Target, a BPSL0067 family protein from Azospirillum sp. Sh1: MYIASDPESYVKAGKAVGSGQCVALVQKATGAPPTSQWIKGPDVWGNATIPVGTAIATFINGKYPSMSSGNHAAIYMGQDKDGIHVIDQWLGHKPSKRTISIKSKSSNIVNHPENYSVVLSDKMHGPKK

Starting binder, a 65-residue minibinder: MTDEQRKEFERLFKKHKKKGTYILYGLIFTVDEDGELMASALDENTTKEEIDAIFKKLIAELKAQ

In silico complex, binder last:
């Protein structure tokens, strides 16, 4: 898994990281590779073993597809009864702390904690699966 | 893009686009049931300069509607 050593520094800096896309923050902060190499790891919600700073994302069929409007990536900051706490950004929204709430009624999969998984990759598992 | 330009874009976009997913010039926009706009690029390698140019173009087009 890919882990940021100082995720809060990006919030303090107060400016978009790289292009401003969600994956740009995660890649810069955690060293995660290009998204074409991402594979779905363990589920995040209800998993107490995930270190703070871990790269997490939503996946479709175990992959992070090139069309990212259906997916989101964030830096994991912990979880509790309210949901998953993250640091994330997206175009037009600089790095900030946010809670992905278990009470969300949104139809968007990225607003539901149960849809997040640890980011793994082919590089960590070798060139082929 | 400045904070003011971002707010202007969101206002204009939400005025003309309702809930849904929109792909415009290689950018992907999602407006949810609560009206929150999230945005990304189809190609993760799209540069900040390219993204800023696309937003400028979109603001101009939305103002012309």
């Amino acid at each position: 898994m890919y882990i940021a050593s100082d995720p809060e520094s990006y919030v303090k800096a107060g400016k978009a990281v790289g292009s401003g896309q969600c994956v740009a923050l995660v890649q810069k902060a955690t060293g995660a590779p290009p998204t074409s190499q991402w594979i779905k790891g363990p589920d995040v919600w209800g998993n107490a073993t995930i270190p703070v700073g871990t790269a997490i994302a939503t996946f479709i069929n175990g992959k992070y597809p090139s069309m990212s409007s259906g997916n989101h990536a964030a830096i994991y900051m912990g979880q509790d009864k309210d949901g998953i706490h993250v640091i994330d950004q997206w175009l037009g929204h600089k790095p900030s702390k946010r809670t992905i709430s278990i009470k969300s009624k949104s139809s968007n999969i990225v607003n539901h904690p149960e849809n997040y998984s640890v980011v793994l990759s082919d590089k960590m598992h070798g060139p082929k699966k | 893009m400045t904070d003011e330009q971002r707010k202007e874009f969101e206002r204009l976009f939400k005025k003309h686009k309702k809930k849904g997913t929109y792909i415009l010039y290689g950018l992907i926009f999602t407006v949810d049931e609560d009206g929150e706009l999230m945005a990304s690029a189809l190609d993760e390698n799209t540069t900040k300069e390219e993204i800023d140019a696309i937003f400028k173009k979109l603001i101009a087009e939305l103002k012309a509607q």

The site is mostly loops, including target Gly18 to Gln21, Trp90 to Lys94 and Ser104 to Asn108. Every structure and binding effect here is inferred by computation, and none is observed experimentally.

Each mutant is compared with the parent, the best design so far. The first parent is the starting binder, which has no reliable placement on the target. Residues belong to the binder unless marked as the target's.

## Mutant 1: R6F and I51M

Arg6 in helix 1 becomes aromatic, and Ile51 in helix 2 loses its branching. Neither has known contacts in the parent. Predicted binding worsens. The mutant also lacks a dependable pose, so contacts offer no explanation.

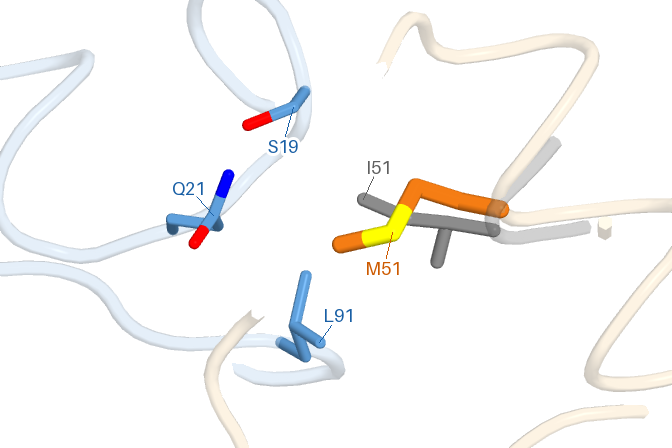
I51M near target Ser19, Gln21 and Leu91, with the old side chain gray, the new one orange and target residues blue. Each close-up shows one of several predicted models, with close polar atoms joined by dashes; some don't hold up in repeat predictions, and the text doesn't count them.

## Mutant 2: R6E, A39P and E44R

Charges reverse at Arg6 and the loop residue Glu44, and proline replaces Ala39 in strand 3. None has an established partner. Modelled association is disfavored relative to the parent, and the pose stays uncertain. Proline lacks the backbone NH used in strand pairing, a possible cost that cannot be separated from the other replacements.

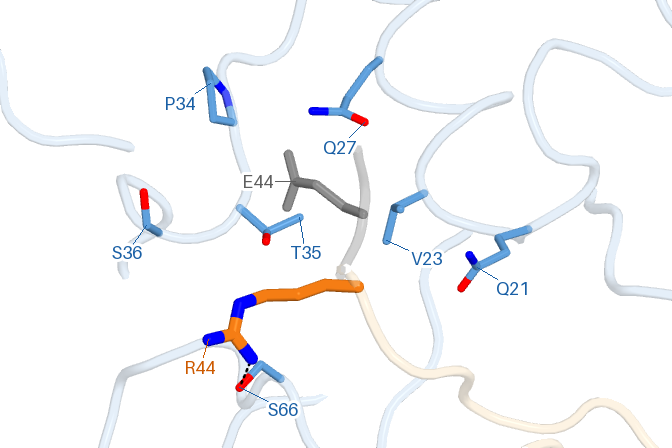
E44R with target residues including Gln21, Val23 and Thr35.

## Mutant 3: T30E, A39R and F55E

Charged side chains replace Thr30 in strand 2, Ala39 in strand 3 and Phe55 in helix 2, all without assigned contacts. In this model, the binder appears worse at binding the target. No clear pose emerges. Losing nonpolar surface may hurt, but no single replacement can be blamed.

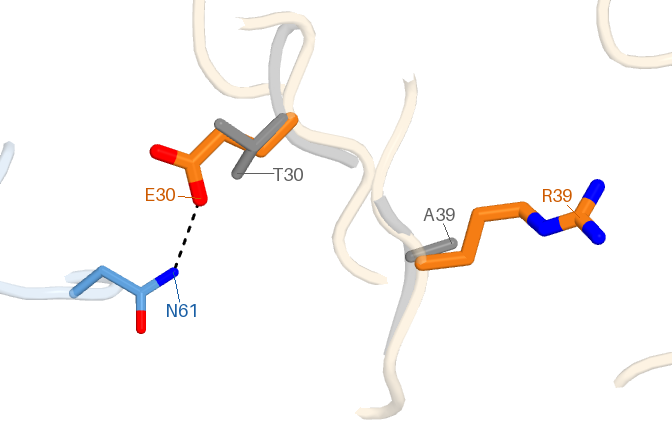
A39R and T30E with target Asn61, the old binder superimposed on the new pose.

## Mutant 4: E33D and A41E

The loop residue Glu33 shortens, and Ala41 in strand 3 becomes larger and acidic. Their contacts in the parent are unknown. The pair is predicted to weaken binding. Placement remains unresolved, and so does the cause.

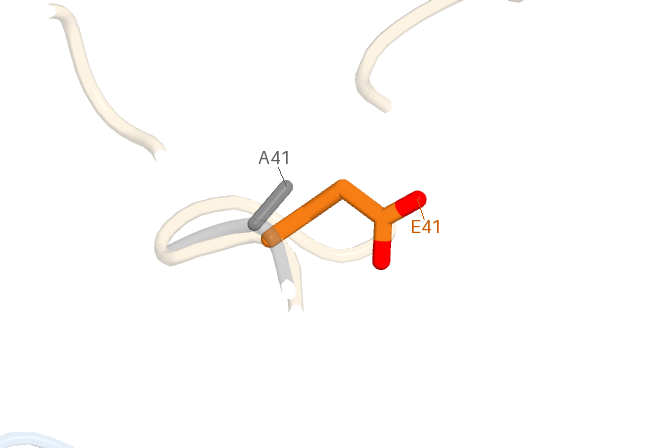
A41E, with the old binder superimposed on the new pose and no target residue near enough to draw.

## Mutant 5: K48L

Lys48 in helix 2, with no defined partner, gives way to nonpolar leucine. The mutant is a comparable predicted hit to the parent and is not kept. Leucine alone does not settle the binder on the target.

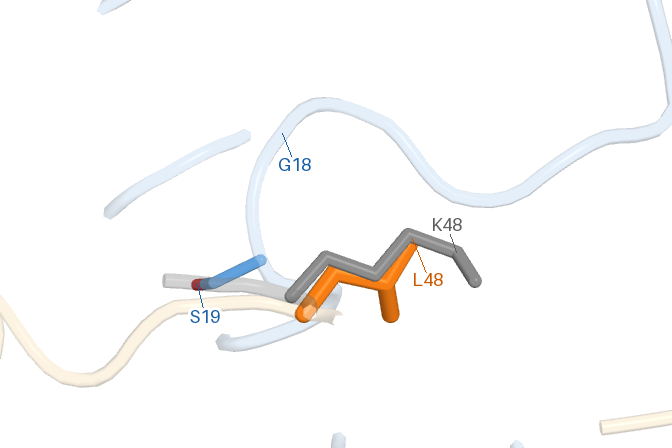
K48L beside target Gly18 and Ser19.

## Mutant 6: E44S

Glu44, still without assigned contacts, becomes a short, neutral serine. The computed result is a loss in binding relative to the parent. There is no trustworthy pose to interpret, though the glutamate's length or charge may matter.

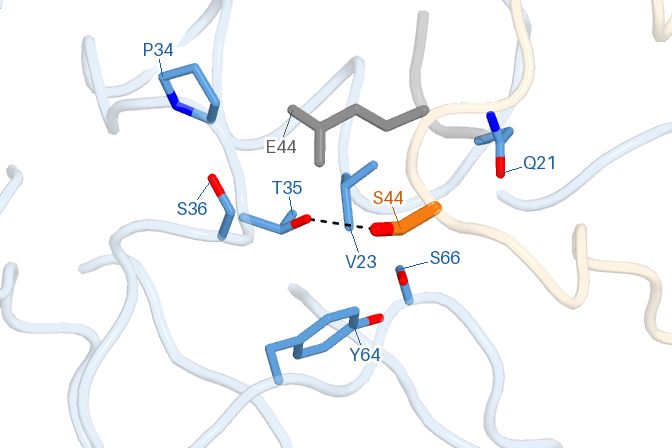
E44S with target residues including Gln21, Val23 and Thr35.

## Mutant 7: R6E, M38F and L42F

Arg6 turns acidic, while Met38 in strand 3 and the loop residue Leu42 turn aromatic. None has known contacts. Predicted binding holds, and the parent stays.

The binder does now take a pose, with Glu6 against target Gly92, Phe38 against target Trp90 and Phe42 against target Met67. These contacts bring no net gain, and the replacements could be offsetting one another.

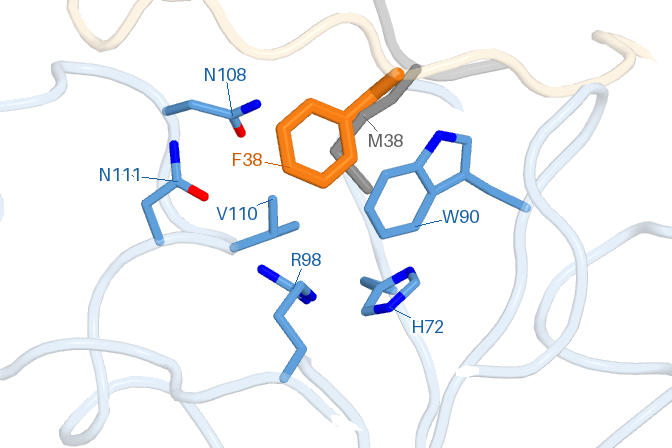
M38F among target residues including His72, Trp90 and Val110.

## Mutant 8: D43E

The loop residue Asp43, unplaced in the parent, lengthens by one methylene. Modelled association is on par with the parent, which is retained. Glu43 only grazes target Gln21, probably too lightly to matter.

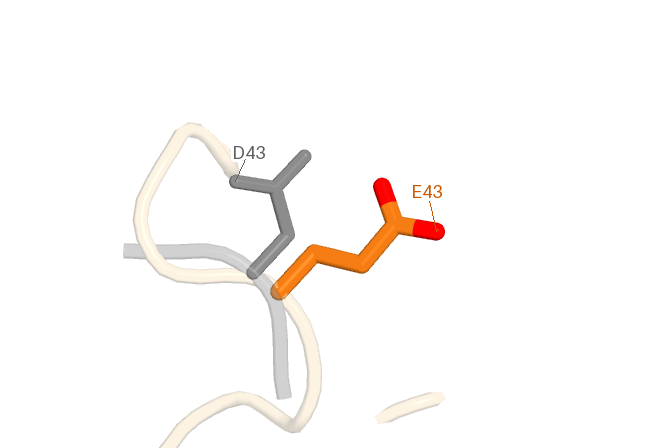
D43E, with no target residue within drawing range.

## Mutant 9: I51E

Ile51, with no established contacts, becomes acidic. In this model, the replacement appears to leave the binder worse at binding. The pose is again uncertain. Both mutants that remove Ile51 fare worse, suggesting that its branched, nonpolar side chain is useful, whether for the fold or the interface.

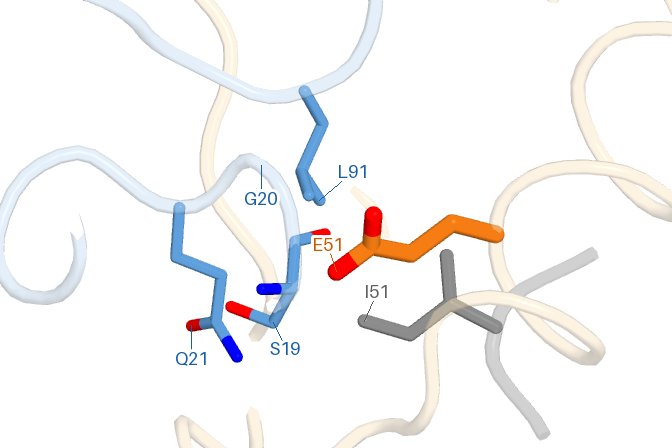
I51E near target Ser19, Gly20, Gln21 and Leu91.

## Mutant 10: R6E

The charge reversal at Arg6, which has no defined partner, now comes alone. It is predicted to strengthen binding, and this mutant becomes the parent.

Glu6 lies against target Gly92, His93 and Lys94 and hydrogen-bonds to the backbone of that lysine. A carboxylate can accept a bond from a backbone NH and avoids the repulsion arginine might meet near lysine. The accompanying replacements in mutants 2 and 7 probably masked this benefit.

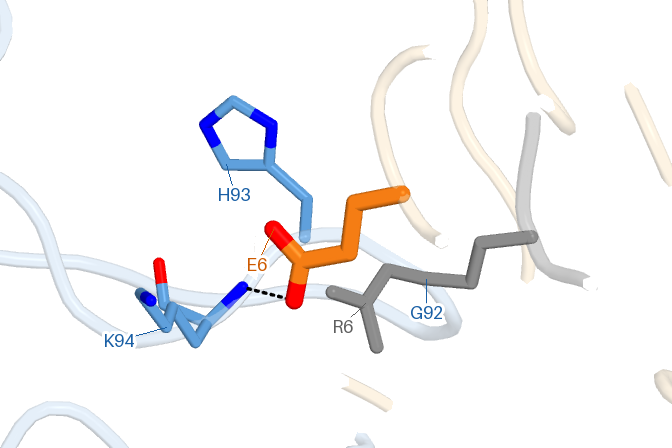
R6E against target Gly92, His93 and Lys94.

## Mutant 11: E44K

Lysine reverses the charge at Glu44. In the new parent, this glutamate packs against and hydrogen-bonds to target Thr35, while its backbone bonds to target Gln21. The mutant is a far weaker predicted hit than the parent. It no longer has a reliable pose, plausibly because lysine cannot accept a hydrogen bond as the carboxylate can.

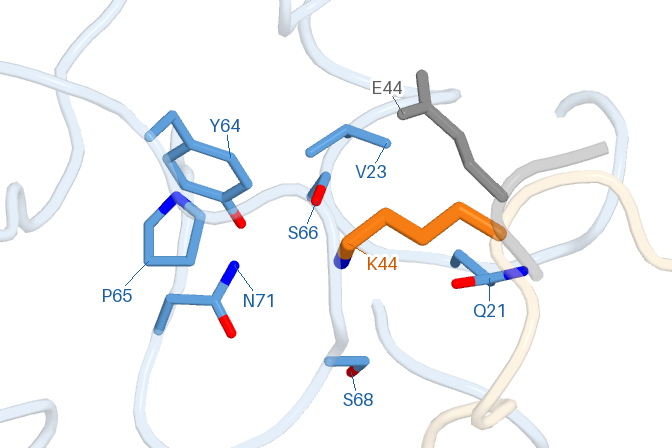
E44K with target residues including Gln21, Val23 and Ser66.

## Mutant 12: E44Y

Tyrosine replaces the same Glu44, the partner of target Gln21 and Thr35. The computed result is a loss in binding relative to the parent. Placement again becomes uncertain. Tyrosine can hydrogen-bond, but its bulky, neutral ring seems a poor substitute for the flexible acid.

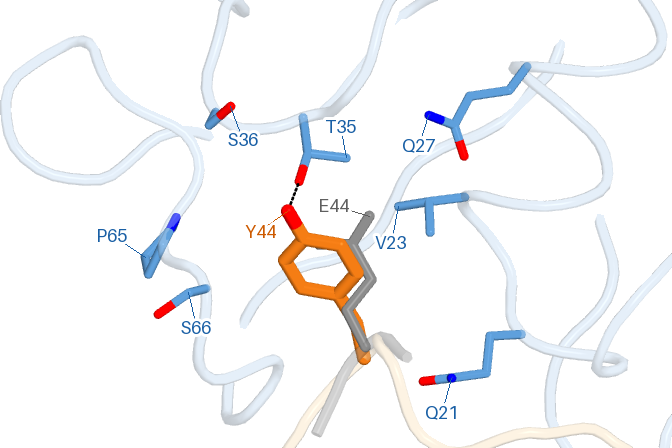
E44Y with target residues including Gln21, Val23 and Thr35.

## Mutant 13: E44G

Glycine removes the Glu44 side chain that meets target Thr35. Predicted binding worsens. The backbone bond to target Gln21 survives, but the contacts with target Thr35 disappear. Since serine, lysine and tyrosine also lose, the glutamate side chain itself probably contributes.

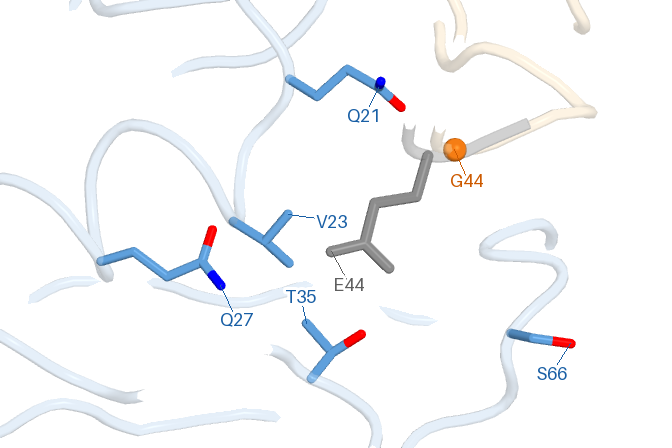
E44G near target Gln21, Val23 and Thr35.

## Mutant 14: E36Q

Glu36 in strand 3, which rests against target Trp90, becomes its neutral amide. Modelled association is favored over the parent, and E36Q is carried forward with R6E.

Gln36 hydrogen-bonds to target Asn111. Glutamine keeps the same reach, can donate as well as accept hydrogen bonds, and is probably easier than a charge to bury beside tryptophan.

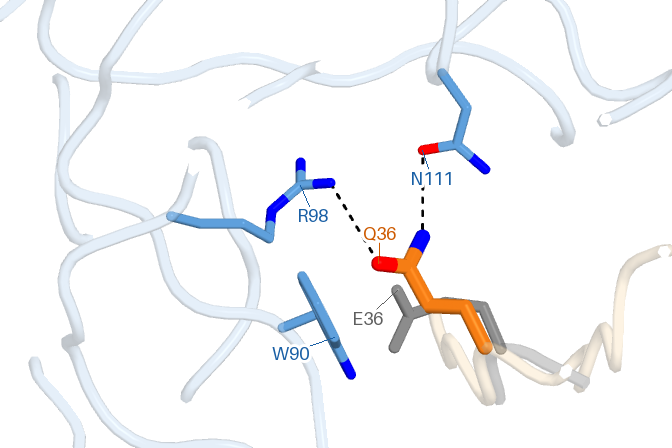
E36Q with target Trp90, Arg98 and Asn111.

## Mutant 15: Q36S

Gln36, bonded to target Asn111, shortens to serine. In this model, the binder appears far worse at binding.

Ser36 makes no lasting contact. Packing is also lost between Asp32 and target Ser106, Glu33 and target Ser107, and Glu44 and target Val23. Polarity alone seems insufficient, and the longer side chain may steady the surrounding interface.

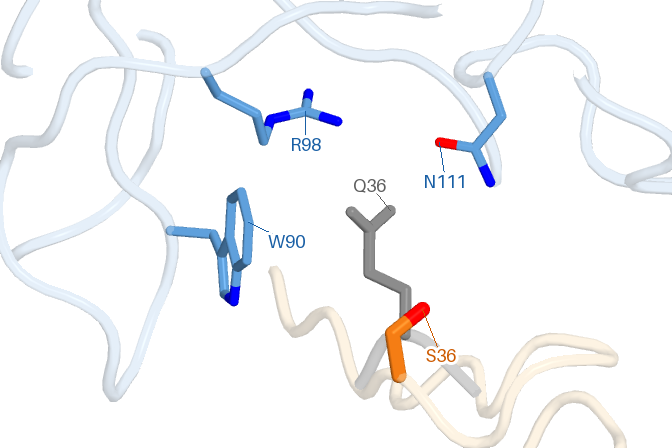
Q36S with target Trp90, Arg98 and Asn111.

## Mutant 16: I28V, K48L and K56L

Ile28 in strand 2, which touches target Ser69, shrinks to valine. In helix 2, leucines replace Lys48, which touches target Ser19, and Lys56, which has no persistent contact. The combination is predicted to strengthen binding and becomes the parent.

Val28 keeps target Ser69, Leu48 meets both target Ala16 and Ser19, and Leu56 stays out of contact. Meanwhile Met1 leaves target Gly92, and Glu6 loses target His93 and its bond to the target Lys94 backbone. The added nonpolar packing at Leu48 may help, but credit belongs to the set, as K48L alone was neutral in the starting binder.

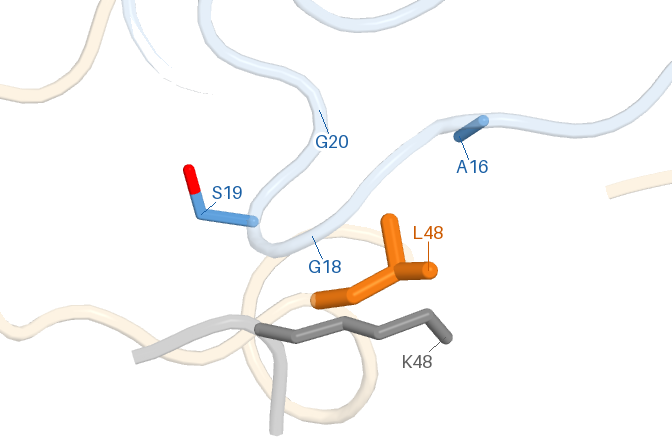
K48L beside target Ala16, Gly18, Ser19 and Gly20.

## Mutant 17: V31I

Val31 in strand 2, which has no steady partner on the target, gains a carbon. The mutant is a comparable predicted hit to the parent and is not kept. Ile31 likewise makes no stable contact, consistent with a conservative change away from the interface.

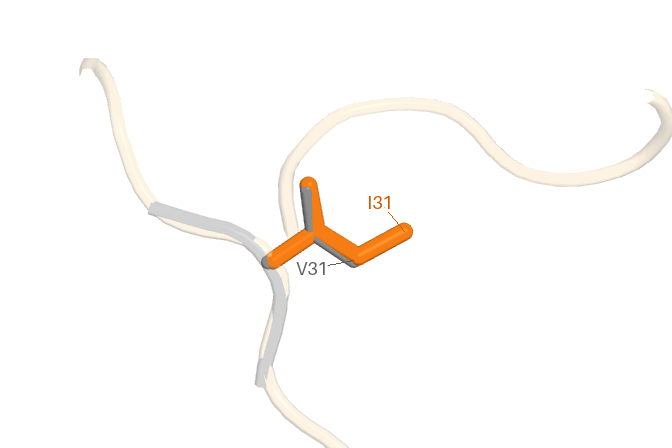
V31I, with no target residue close enough to show.

## Mutant 18: L37Y

Tyrosine replaces Leu37 in strand 3, whose backbone hydrogen-bonds to target Trp90. The computed result is parity in binding with the parent, which stays.

Tyr37 keeps that bond, packs against target Trp90 and hydrogen-bonds to the backbone of target Leu91 and Gly92. Met1 and Glu6 recover the contacts lost in mutant 16. However, Leu27 leaves target Leu91, and Asp32 loses its bond and packing with target Ser106. The gains and losses appear to cancel.

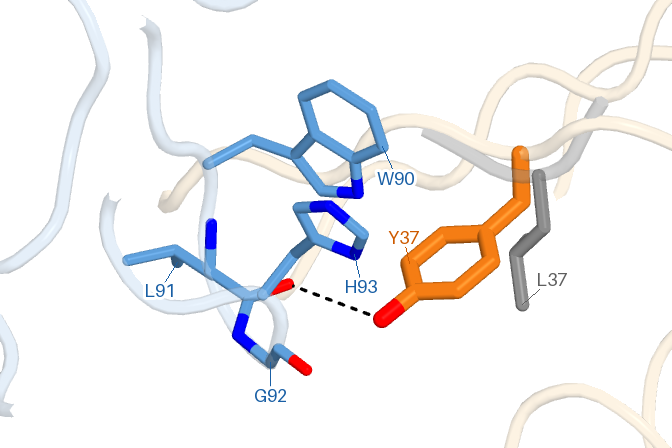
L37Y along target Trp90, Leu91, Gly92 and His93.

## Mutant 19: V31I and T46A

V31I, at a position with no steady contact, is paired with alanine at Thr46, a loop residue that brushes target Ser19. Predicted binding improves, and both replacements are kept.

Ile31 stays out of contact, and Ala46 still only brushes target Ser19. Elsewhere, Glu6 regains its bond to the target Lys94 backbone and Ser40 bonds to the target Ser68 backbone, while Leu27 leaves target Leu91 and Val28 leaves target Ser69. The effect looks indirect, perhaps a small shift in seating. V31I alone was neutral, which points to T46A or the pairing, but T46A is never tried alone.

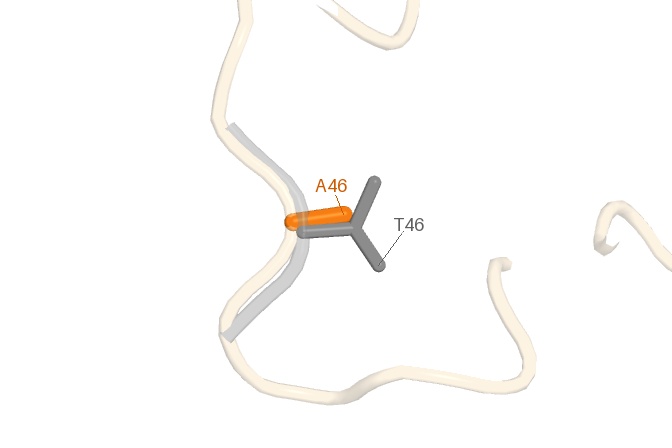
T46A, with no target residue near enough to appear.

## The final binder

Mutant 19 is the best design overall, carrying R6E, I28V, V31I, E36Q, T46A, K48L and K56L. It is predicted to bind far better than the starting binder, and its modelled interface is confident.

Final sequence: MTDEQEKEFERLFKKHKKKGTYILYGLVFTIDEDGQLMASALDENATLEEIDAIFLKLIAELKAQ

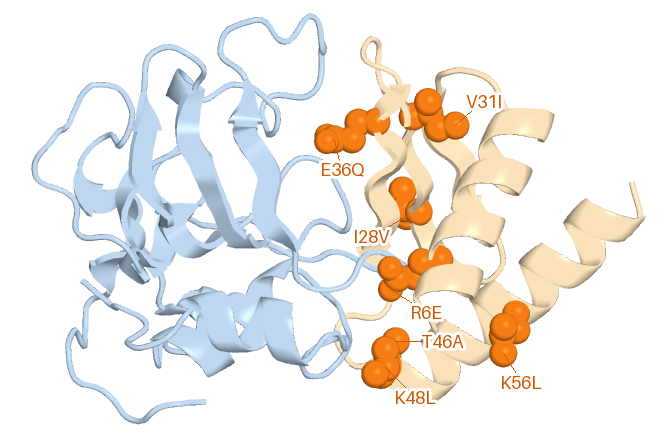
The final complex, with the target pale blue, the binder pale orange and side chains that differ from the start as orange spheres.

## What the predictions favor

The predictions favor strand 3 lying along the target, with backbone hydrogen bonds from Leu37 to target Trp90, Ala39 to target Leu91 and Ala41 to target Gln21. Ser40 bonds to the target Ser68 backbone. Position 36 suits a long, neutral amide that reaches target Trp90 and Asn111.

Nonpolar side chains supply much of the packing. Met38 meets target His72, Trp90 and Val110, Ile51 and Phe55 cover target Leu91, and Leu48 rests on target Ala16 and Ser19.

Acids suit the flanks. Glu6 bonds to the backbone of target Lys94, and Asp3 forms a salt bridge with that lysine. Asp32, Glu33 and Asp34 hydrogen-bond along target Ser104 to Ser107, although none of these, nor Asp3, is varied alone. Glutamate is also preferred at position 44 over every alternative tried, though it is not among the final contacts.

The predictions argue against a short serine at position 36, lysine in particular at 44, and an acid at 51. Proline or arginine at 39 and an acid at 41 or 55 are suspect, but appear only in combinations. Aromatic rings at 37, or at 38 and 42 together, make contacts without a predicted gain, so new contacts are worth weighing against what the rest of the interface gives up.